# Substitutions in a minibinder against an ApeI dehydratase-like protein

The target was an ApeI dehydratase-like domain-containing protein from Pasteurellaceae.

Target sequence: MSIEQRLMQSELVQNPIWLSETQEENLQIFRAKVPLDLCYFKGHFANFPLVPGVVELQWVKEKIDAYFGKEMQMNRIDNLKFQKFLRPNDEFELTLKWEENKNRIGFQLKTEGEMCASGFVIFKNG

Starting binder sequence: SEELLAAGFFYGMPSEDDEVVKKIIKKHKDEIIEIMRRFGKAMGIDKELLELLIDYIEEQFVNN

Backbone model:
């Protein structure tokens, strides 16, 4: 059964455990924990229990969509960097910074103060 | 193998660690993009996100 088929059956754990969120001016700050049973630790990747960078970006995109509105259309990603890997049971902090004058959101995902992923999502001019 | 290449790419290669990794991505760009489409679909990655990432790779590794 493919991962896509398992997702359609809604039996798979696809998301972190979101612990809290805080708003400070132009910042949205989300704390979370990587569950031990995250579906991306199974199958072909069972010997590499690390959160894939693309999954981290999926979590970033979901928070951007939920918090900054559905009418803003994403144009591109800039300055994408991956550094430290997230592991099962890691706690992490996702920070989103809205920069209106540049029509972009900067994102940073950190665990224990160390950068895991960072970059910018640039929106289309509306 | 293709699975190992896809795993390495989807885990997010650290940009600070390896000029060799950047050269490998540049040399194999079209193959990596095809692997991304196939494995991204199989992993259930959001289609809009997948296209943003493919565009990022195409833009970062243009040979001119």
């Amino acid at each position: 059964m493919s991962i896509e088929q398992r997702l359609m059956q809604s039996e798979l754990v696809q998301n972190p455990i979101w612990l809290s969120e805080t708003q400070e001016e132009n910042l949205q700050i989300f704390r979370a924990k990587v569950p031990l049973d995250l579906c991306y630790f199974k199958g072909h990747f069972a010997n590499f229990p690390l959160v894939p960078g693309v999954v981290e970006l999926q979590w970033v995109k979901e928070k951007i969509d939920a918090y900054f509105g559905k009418e803003m259309q994403m144009n591109r990603i800039d300055n994408l960097k991956f550094q430290k890997f997230l592991r099962p049971n890691d706690e992490f902090e996702l920070t989103l910074k809205w920069e209106e004058n540049k029509n972009r959101i900067g994102f940073q995902l950190k665990t224990e103060g160390e950068m895991c992923a960072s970059g910018f999502v640039i929106f289309k001019n509306g | 193998s293709e699975e190992l290449l896809a795993a390495g790419f989807f885990y997010g290669m650290p940009s600070e660690d390896d000029e060799v990794v950047k050269k490998i991505i540049k040399k194999h760009k079209d193959e990596i993009i095809e692997i991304m489409r196939r494995f991204g679909k199989a992993m259930g990655i959001d289609k809009e996100l997948l296209e943003l990432l493919i565009d990022y790779i195409e833009e970062q590794f243009v040979n001119n």

All structures and binding effects described here were predicted by computation, and none was measured in an experiment.

## Trial 1: Phe10Leu

Once Phe10Leu was in the sequence, predicted affinity was essentially unchanged from that of the parent (the best design so far, here the starting one). In the binder's first helix, leucine kept phenylalanine's backbone hydrogen bonds to target Gly53 and Val54, and its packing against Val54. The aromatic ring therefore seemed dispensable.

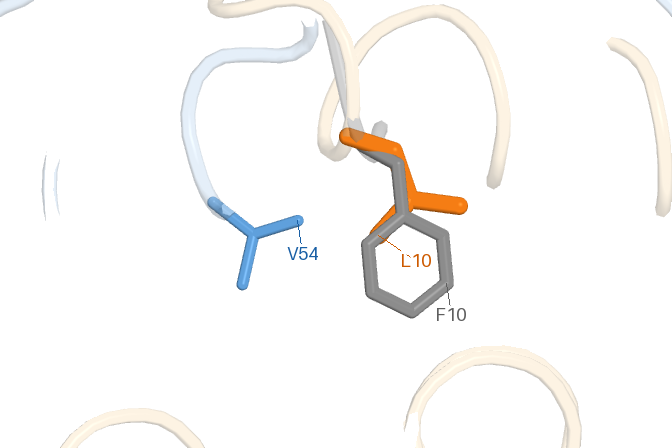
Phe10Leu beside target Val54, with the old side chain in gray, the new one in orange and the target residue in blue. Only one of the repeated predictions is pictured each time, with dashes for its possible hydrogen bonds; some don't hold up in repeat predictions, and the text doesn't count them.

## Trial 2: Met43Gly

Judged against the parent, the Met43Gly variant's modelled hold was neither firmer nor looser. Met43, in the binder's second helix, had rested against target Tyr40. Glycine gave up that packing but made backbone hydrogen bonds to target Gln14 and Tyr40, which may have offset the loss.

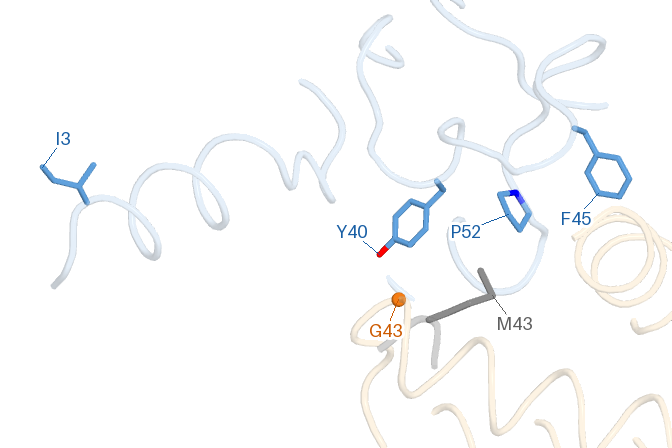
Met43Gly with target Tyr40, Phe45 and Pro52.

## Trial 3: Leu52Ile

My read on Leu52Ile was probably no real difference in predicted affinity. From the binder's third helix, both isomers lay against target Met74, Arg76 and Ile77. Some contacts elsewhere rearranged, notably around binder Tyr11, but this patch appeared to accept either shape of aliphatic side chain.

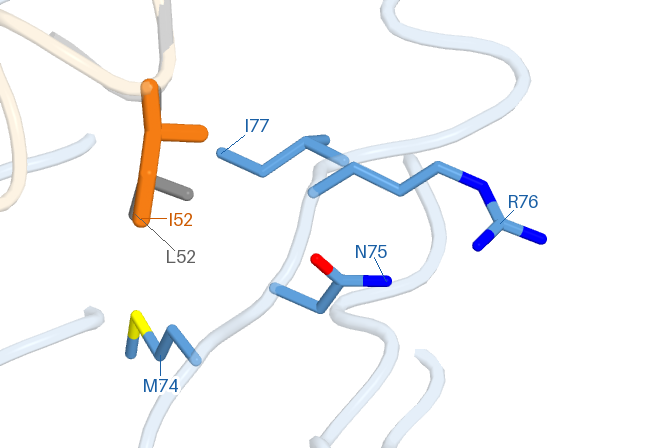
Leu52Ile with target Met74, Asn75, Arg76 and Ile77.

## Trial 4: Met43Ile

Met43Ile was likely a wash for predicted binding. Isoleucine met target Tyr40 as methionine had, so a shorter, branched hydrophobic side chain seemed adequate in this parent. Elsewhere, binder Tyr11 gained contact with target Phe85 and lost its backbone hydrogen bond to Gly53.

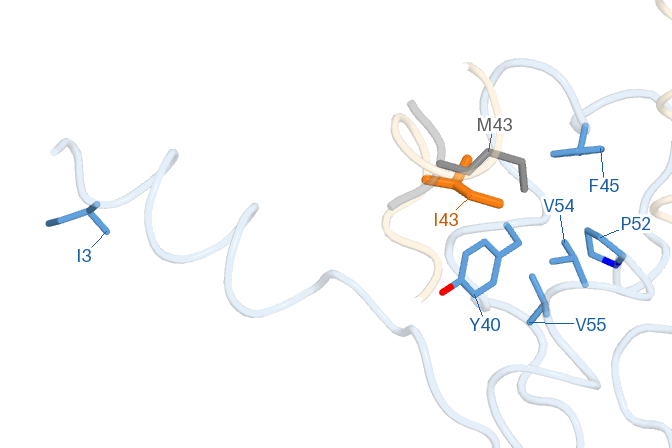
Met43Ile with target Tyr40, Phe45, Pro52, Val54 and Val55.

## Trial 5: Leu52Asp

With Leu52Asp in the sequence, predicted affinity was far lower. Leucine had covered target Met74, Arg76 and Ile77, whereas the variant could not be placed reliably on the target, leaving no new contacts to interpret. A short, charged side chain is costly to remove from water and plausibly could not replace the nonpolar packing.

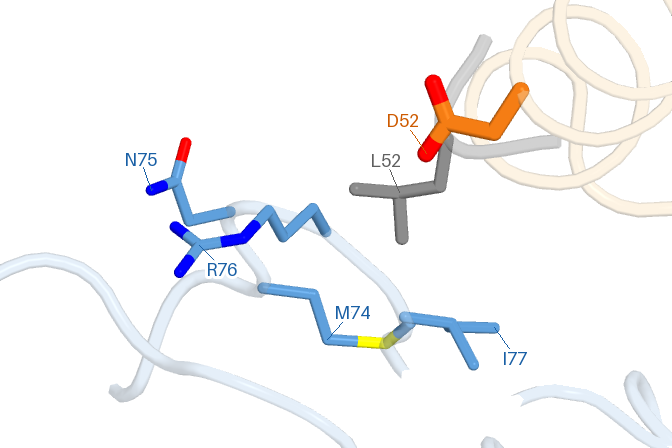
Leu52Asp with target Met74, Asn75, Arg76 and Ile77.

## Trial 6: Ala7Leu

Compared with the parent, the Ala7Leu variant had a firmer modelled hold. Ala7, in the binder's first helix, had only grazed target Phe45, and leucine made no consistent target contact. Binder Tyr11 and Met13 gained packing with target Phe85 and Phe82, respectively, while Tyr11 lost its backbone bond to target Gly53 and binder Leu53 left target Leu57. The benefit may have been indirect, through the seating of the helix. Ala7Leu was carried forward.

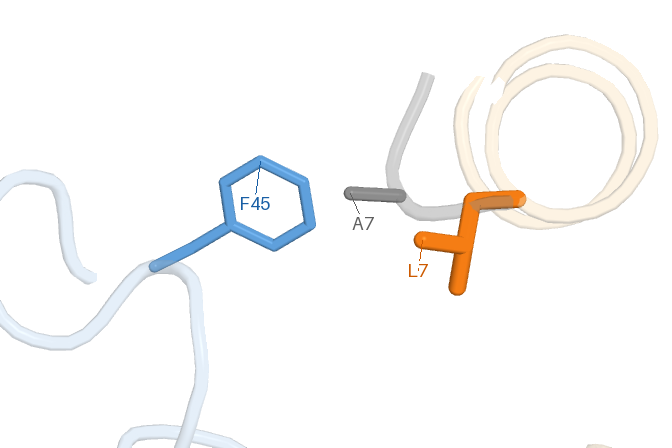
Ala7Leu beside target Phe45.

## Trial 7: Tyr56Arg

I read Tyr56Arg as a probable loss in predicted affinity. Tyr56, in the binder's third helix, had lain across target Ile77, Asp78 and Leu80 and hydrogen-bonded to the Leu80 backbone. Arginine kept only the Leu80 packing and formed no salt bridge with Asp78, while binder Leu52 lost target Arg76 and Ile77. A flat ring bearing a hydroxyl apparently suited this stretch better than a flexible cation.

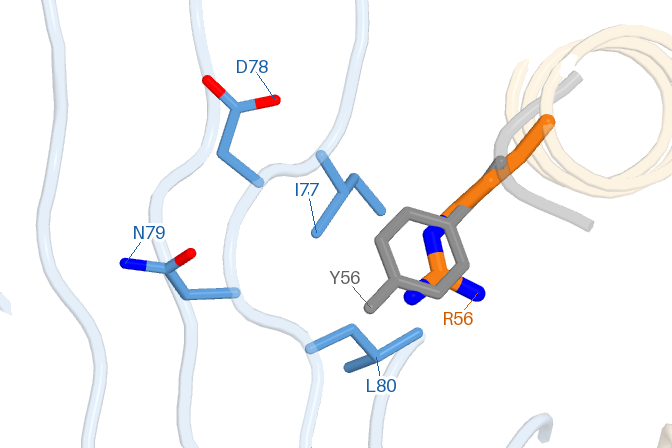
Tyr56Arg with target Ile77, Asp78, Asn79 and Leu80.

## Trial 8: Leu52Glu

Leu52Glu was likely a large setback for predicted binding. Glutamate still reached target Arg76 and Ile77 and added a hydrogen bond to the Ile77 backbone, but it lost Met74, and the binder shifted on the target. Together with Leu52Asp, this suggested that a carboxylate was a poor replacement for hydrocarbon here, even beside an arginine.

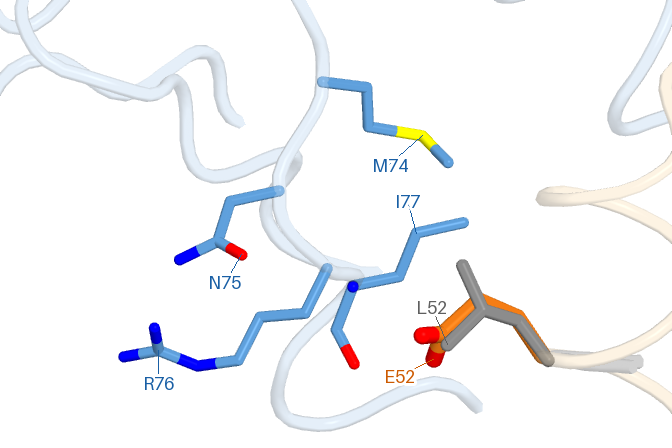
Leu52Glu with target Met74, Asn75, Arg76 and Ile77, the old binder laid onto the new pose.

## Trial 9: Phe10Asn

Once Phe10Asn was introduced, computed affinity was lower. Asparagine touched target Pro52 but lacked phenylalanine's packing against Val54 and its backbone hydrogen bonds to Gly53 and Val54. Since leucine had preserved these, a hydrophobic side chain probably helped hold the binder's backbone where it could pair with the target's.

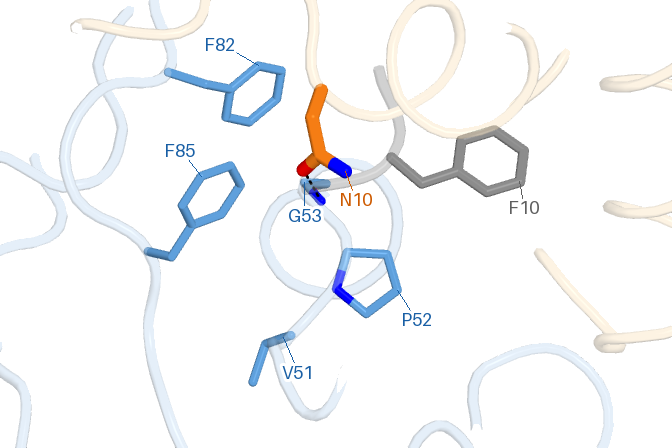
Phe10Asn with target Val51, Pro52, Gly53, Phe82 and Phe85, the old binder laid onto the new pose.

## Trial 10: Ile25Val

Judged against the parent, the Ile25Val variant's predicted hold was firmer. The substitution shortened a side chain in the binder's second helix by one carbon. Neither residue engaged the target consistently, and the contacts did not explain the gain. Ile25Val joined Ala7Leu in the parent.

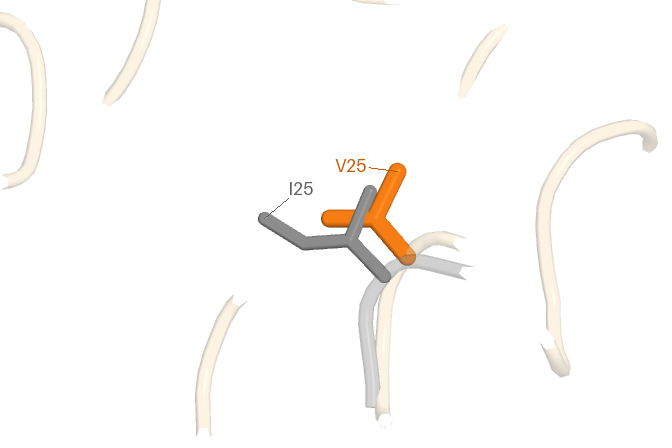
Ile25Val, with no target residue near enough to be drawn.

## Trial 11: Met13His

My read on Met13His was probably a loss in computed affinity. Met13, in a binder loop, had leaned on target Phe82, and histidine touched both Phe82 and Phe85. The wider contact did not help, perhaps because the polar imidazole was less suited than methionine to sitting against nonpolar rings.

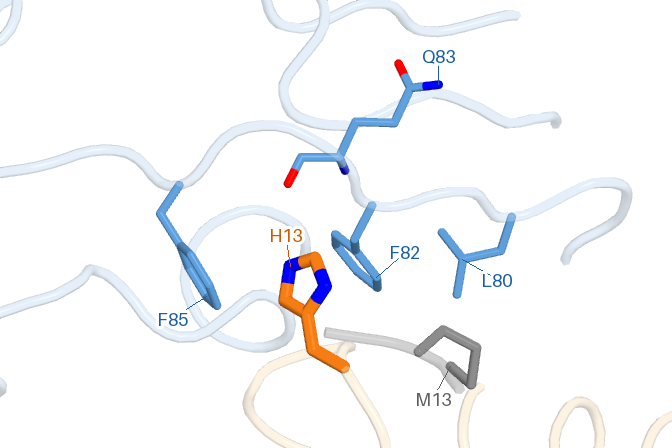
Met13His with target Leu80, Phe82, Gln83 and Phe85.

## Trial 12: Met43Val

Met43Val was likely a major setback for modelled binding. In this parent, binder Met43 packed against target Tyr40 and Pro52 and made a backbone hydrogen bond to Tyr40. Valine only brushed target Gln14 and Tyr40, and the binder changed position. Glycine and isoleucine had been tolerated in the starting design, so neither small size nor branching alone explained the result. The position may have mattered more in the newer parent.

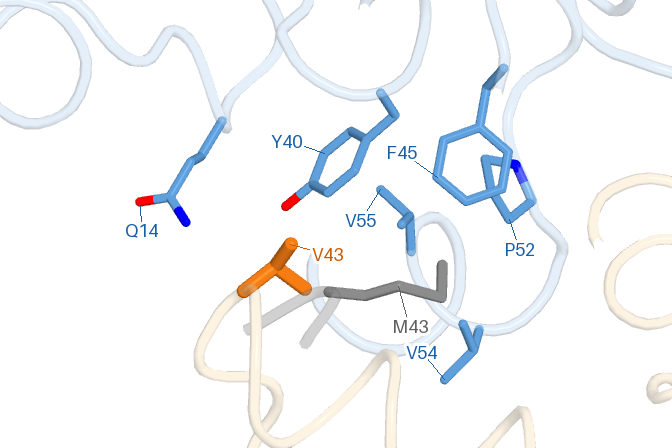
Met43Val with target Gln14, Tyr40, Phe45 and Pro52.

## Trial 13: Phe9Asp

With Phe9Asp in place, predicted affinity was far lower. Both side chains, in the binder's first helix, made only glancing contact with target Phe82. Elsewhere, binder Tyr11 lost target Phe85, binder Met43 lost its bond to target Tyr40 and its packing with Pro52, and binder Glu59 approached the like-charged target Asp78. The phenylalanine may have supported the binder's own structure and, through it, the interface.

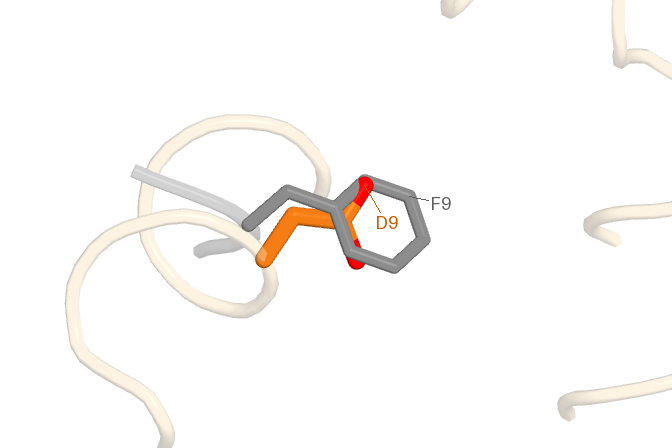
Phe9Asp, with no target residue near enough to be drawn.

## Trial 14: Tyr11Phe

Set against the parent, the Tyr11Phe variant's modelled hold was much looser. Tyr11, in the binder's first helix, had nestled among target Phe45, Pro52 and Phe85, with a backbone hydrogen bond to Gly53. Phenylalanine kept no stable target contact. The missing hydroxyl evidently mattered, although it had no identified hydrogen bond to the target in this parent, so its role remained unclear.

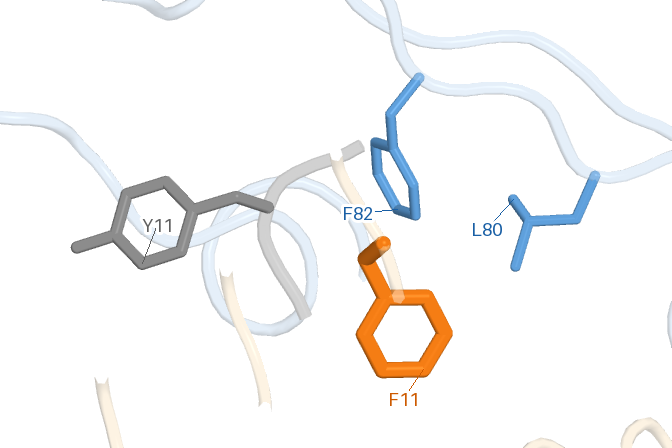
Tyr11Phe with target Leu80 and Phe82, the old binder laid onto the new pose.

## Trial 15: Phe10Leu

I read Phe10Leu, now made alongside Ala7Leu/Ile25Val, as a probable gain in predicted affinity. Leucine again preserved the backbone bonds to target Gly53 and Val54 and the packing against Val54. Binder Tyr11 lost target Phe85, and binder Glu48 lost its packing and salt bridge with target Lys61, so the contacts did not account for the gain. The neutral result in trial 1 suggested that the effect depended on the surrounding sequence. Phe10Leu was carried forward.

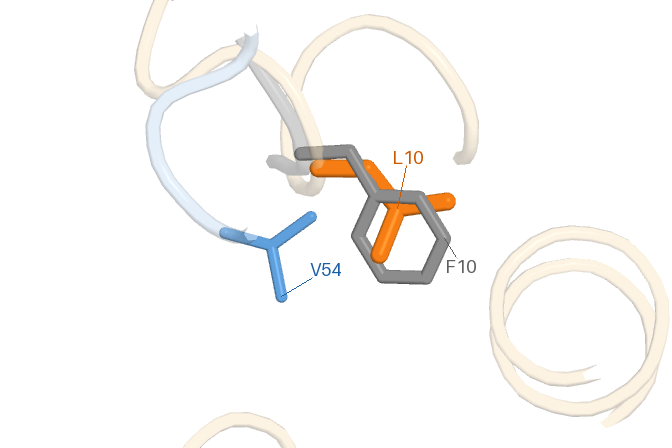
Phe10Leu beside target Val54.

## Trial 16: Leu49Tyr

Leu49Tyr was likely a severe setback for predicted binding. Leu49, in the binder's third helix, had fitted against Leu57, Gln58 and Lys61 on a target helix. Tyrosine exchanged the nonpolar Leu57 for target Glu62, while binder Met43 lost target Tyr40 and binder Ile45 lost target Val55. The ring was probably too bulky for leucine's place and disturbed the neighboring packing.

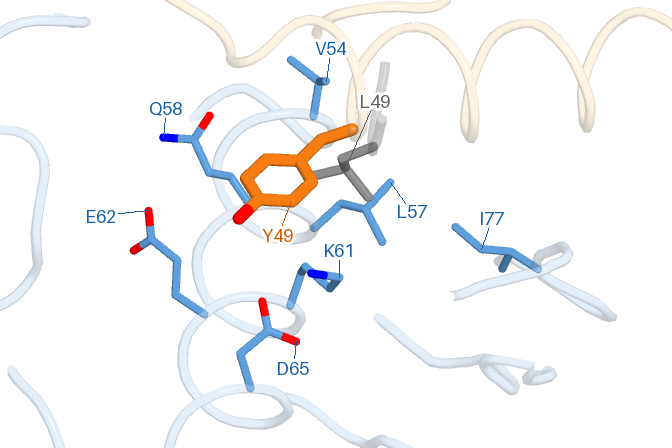
Leu49Tyr with target Leu57, Gln58, Lys61 and Glu62.

## Trial 17: Met13Leu

Once Met13Leu was in the sequence, computed affinity was about the same. Binder Met13 lay against target Phe85 in this parent, and leucine did likewise, while binder Glu48 regained packing with target Lys61. Taken with Met13His, this suggested a preference for a nonpolar side chain at position 13. The parent was retained.

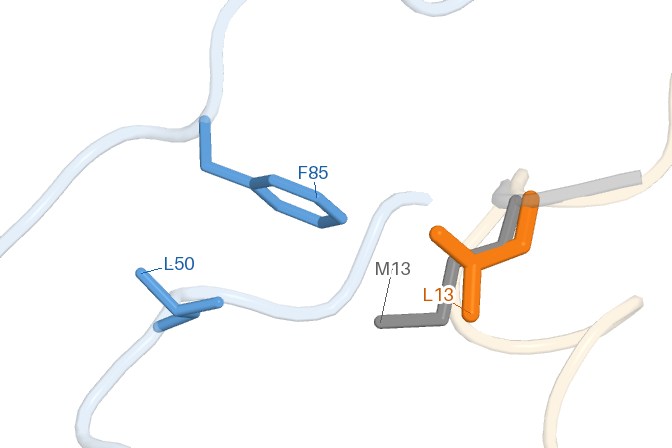
Met13Leu with target Leu50 and Phe85.

## Ala7Leu/Phe10Leu/Ile25Val

The best design overall carried Ala7Leu/Phe10Leu/Ile25Val. It was predicted to bind far better than the starting design, and its interface was modelled with confidence. In this complex, binder Leu7 packed against target Phe45.

Final binder sequence: SEELLALGFLYGMPSEDDEVVKKIVKKHKDEIIEIMRRFGKAMGIDKELLELLIDYIEEQFVNN

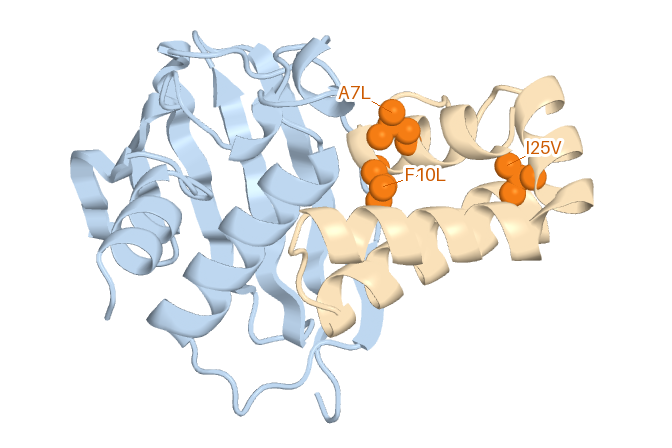
The whole final complex, with the target in pale blue, the binder in pale orange and the side chains that differ from the start as orange spheres.

## What the predictions favored for this target

In and after the binder's first helix, the predictions favored leucine at 7 beside target Phe45, tyrosine at 11 beside target Pro52, and methionine or leucine at 13 beside target Phe85. Position 10 did best with a hydrophobic side chain, ultimately leucine, with its backbone bonded to target Gly53 and Val54. Phenylalanine at 9 and valine at 25 were preferred despite little or no target contact.

In the third helix, they favored leucine at 49 against target Leu57, leucine or isoleucine at 52 against target Met74 and Ile77, and tyrosine at 56 along target Ile77 to Leu80. Methionine at 43, in the second helix against target Tyr40, was the safest choice, since glycine and isoleucine had been tested only in the starting design. Binder Ile45 and Leu53 packed against target Val54, and binder Asp46 formed a salt bridge with target Lys61, but these positions were not varied.

The predictions argued against acidic residues at binder positions 9 and 52, asparagine at 10, phenylalanine at 11, histidine at 13, valine at 43, tyrosine at 49 and arginine at 56.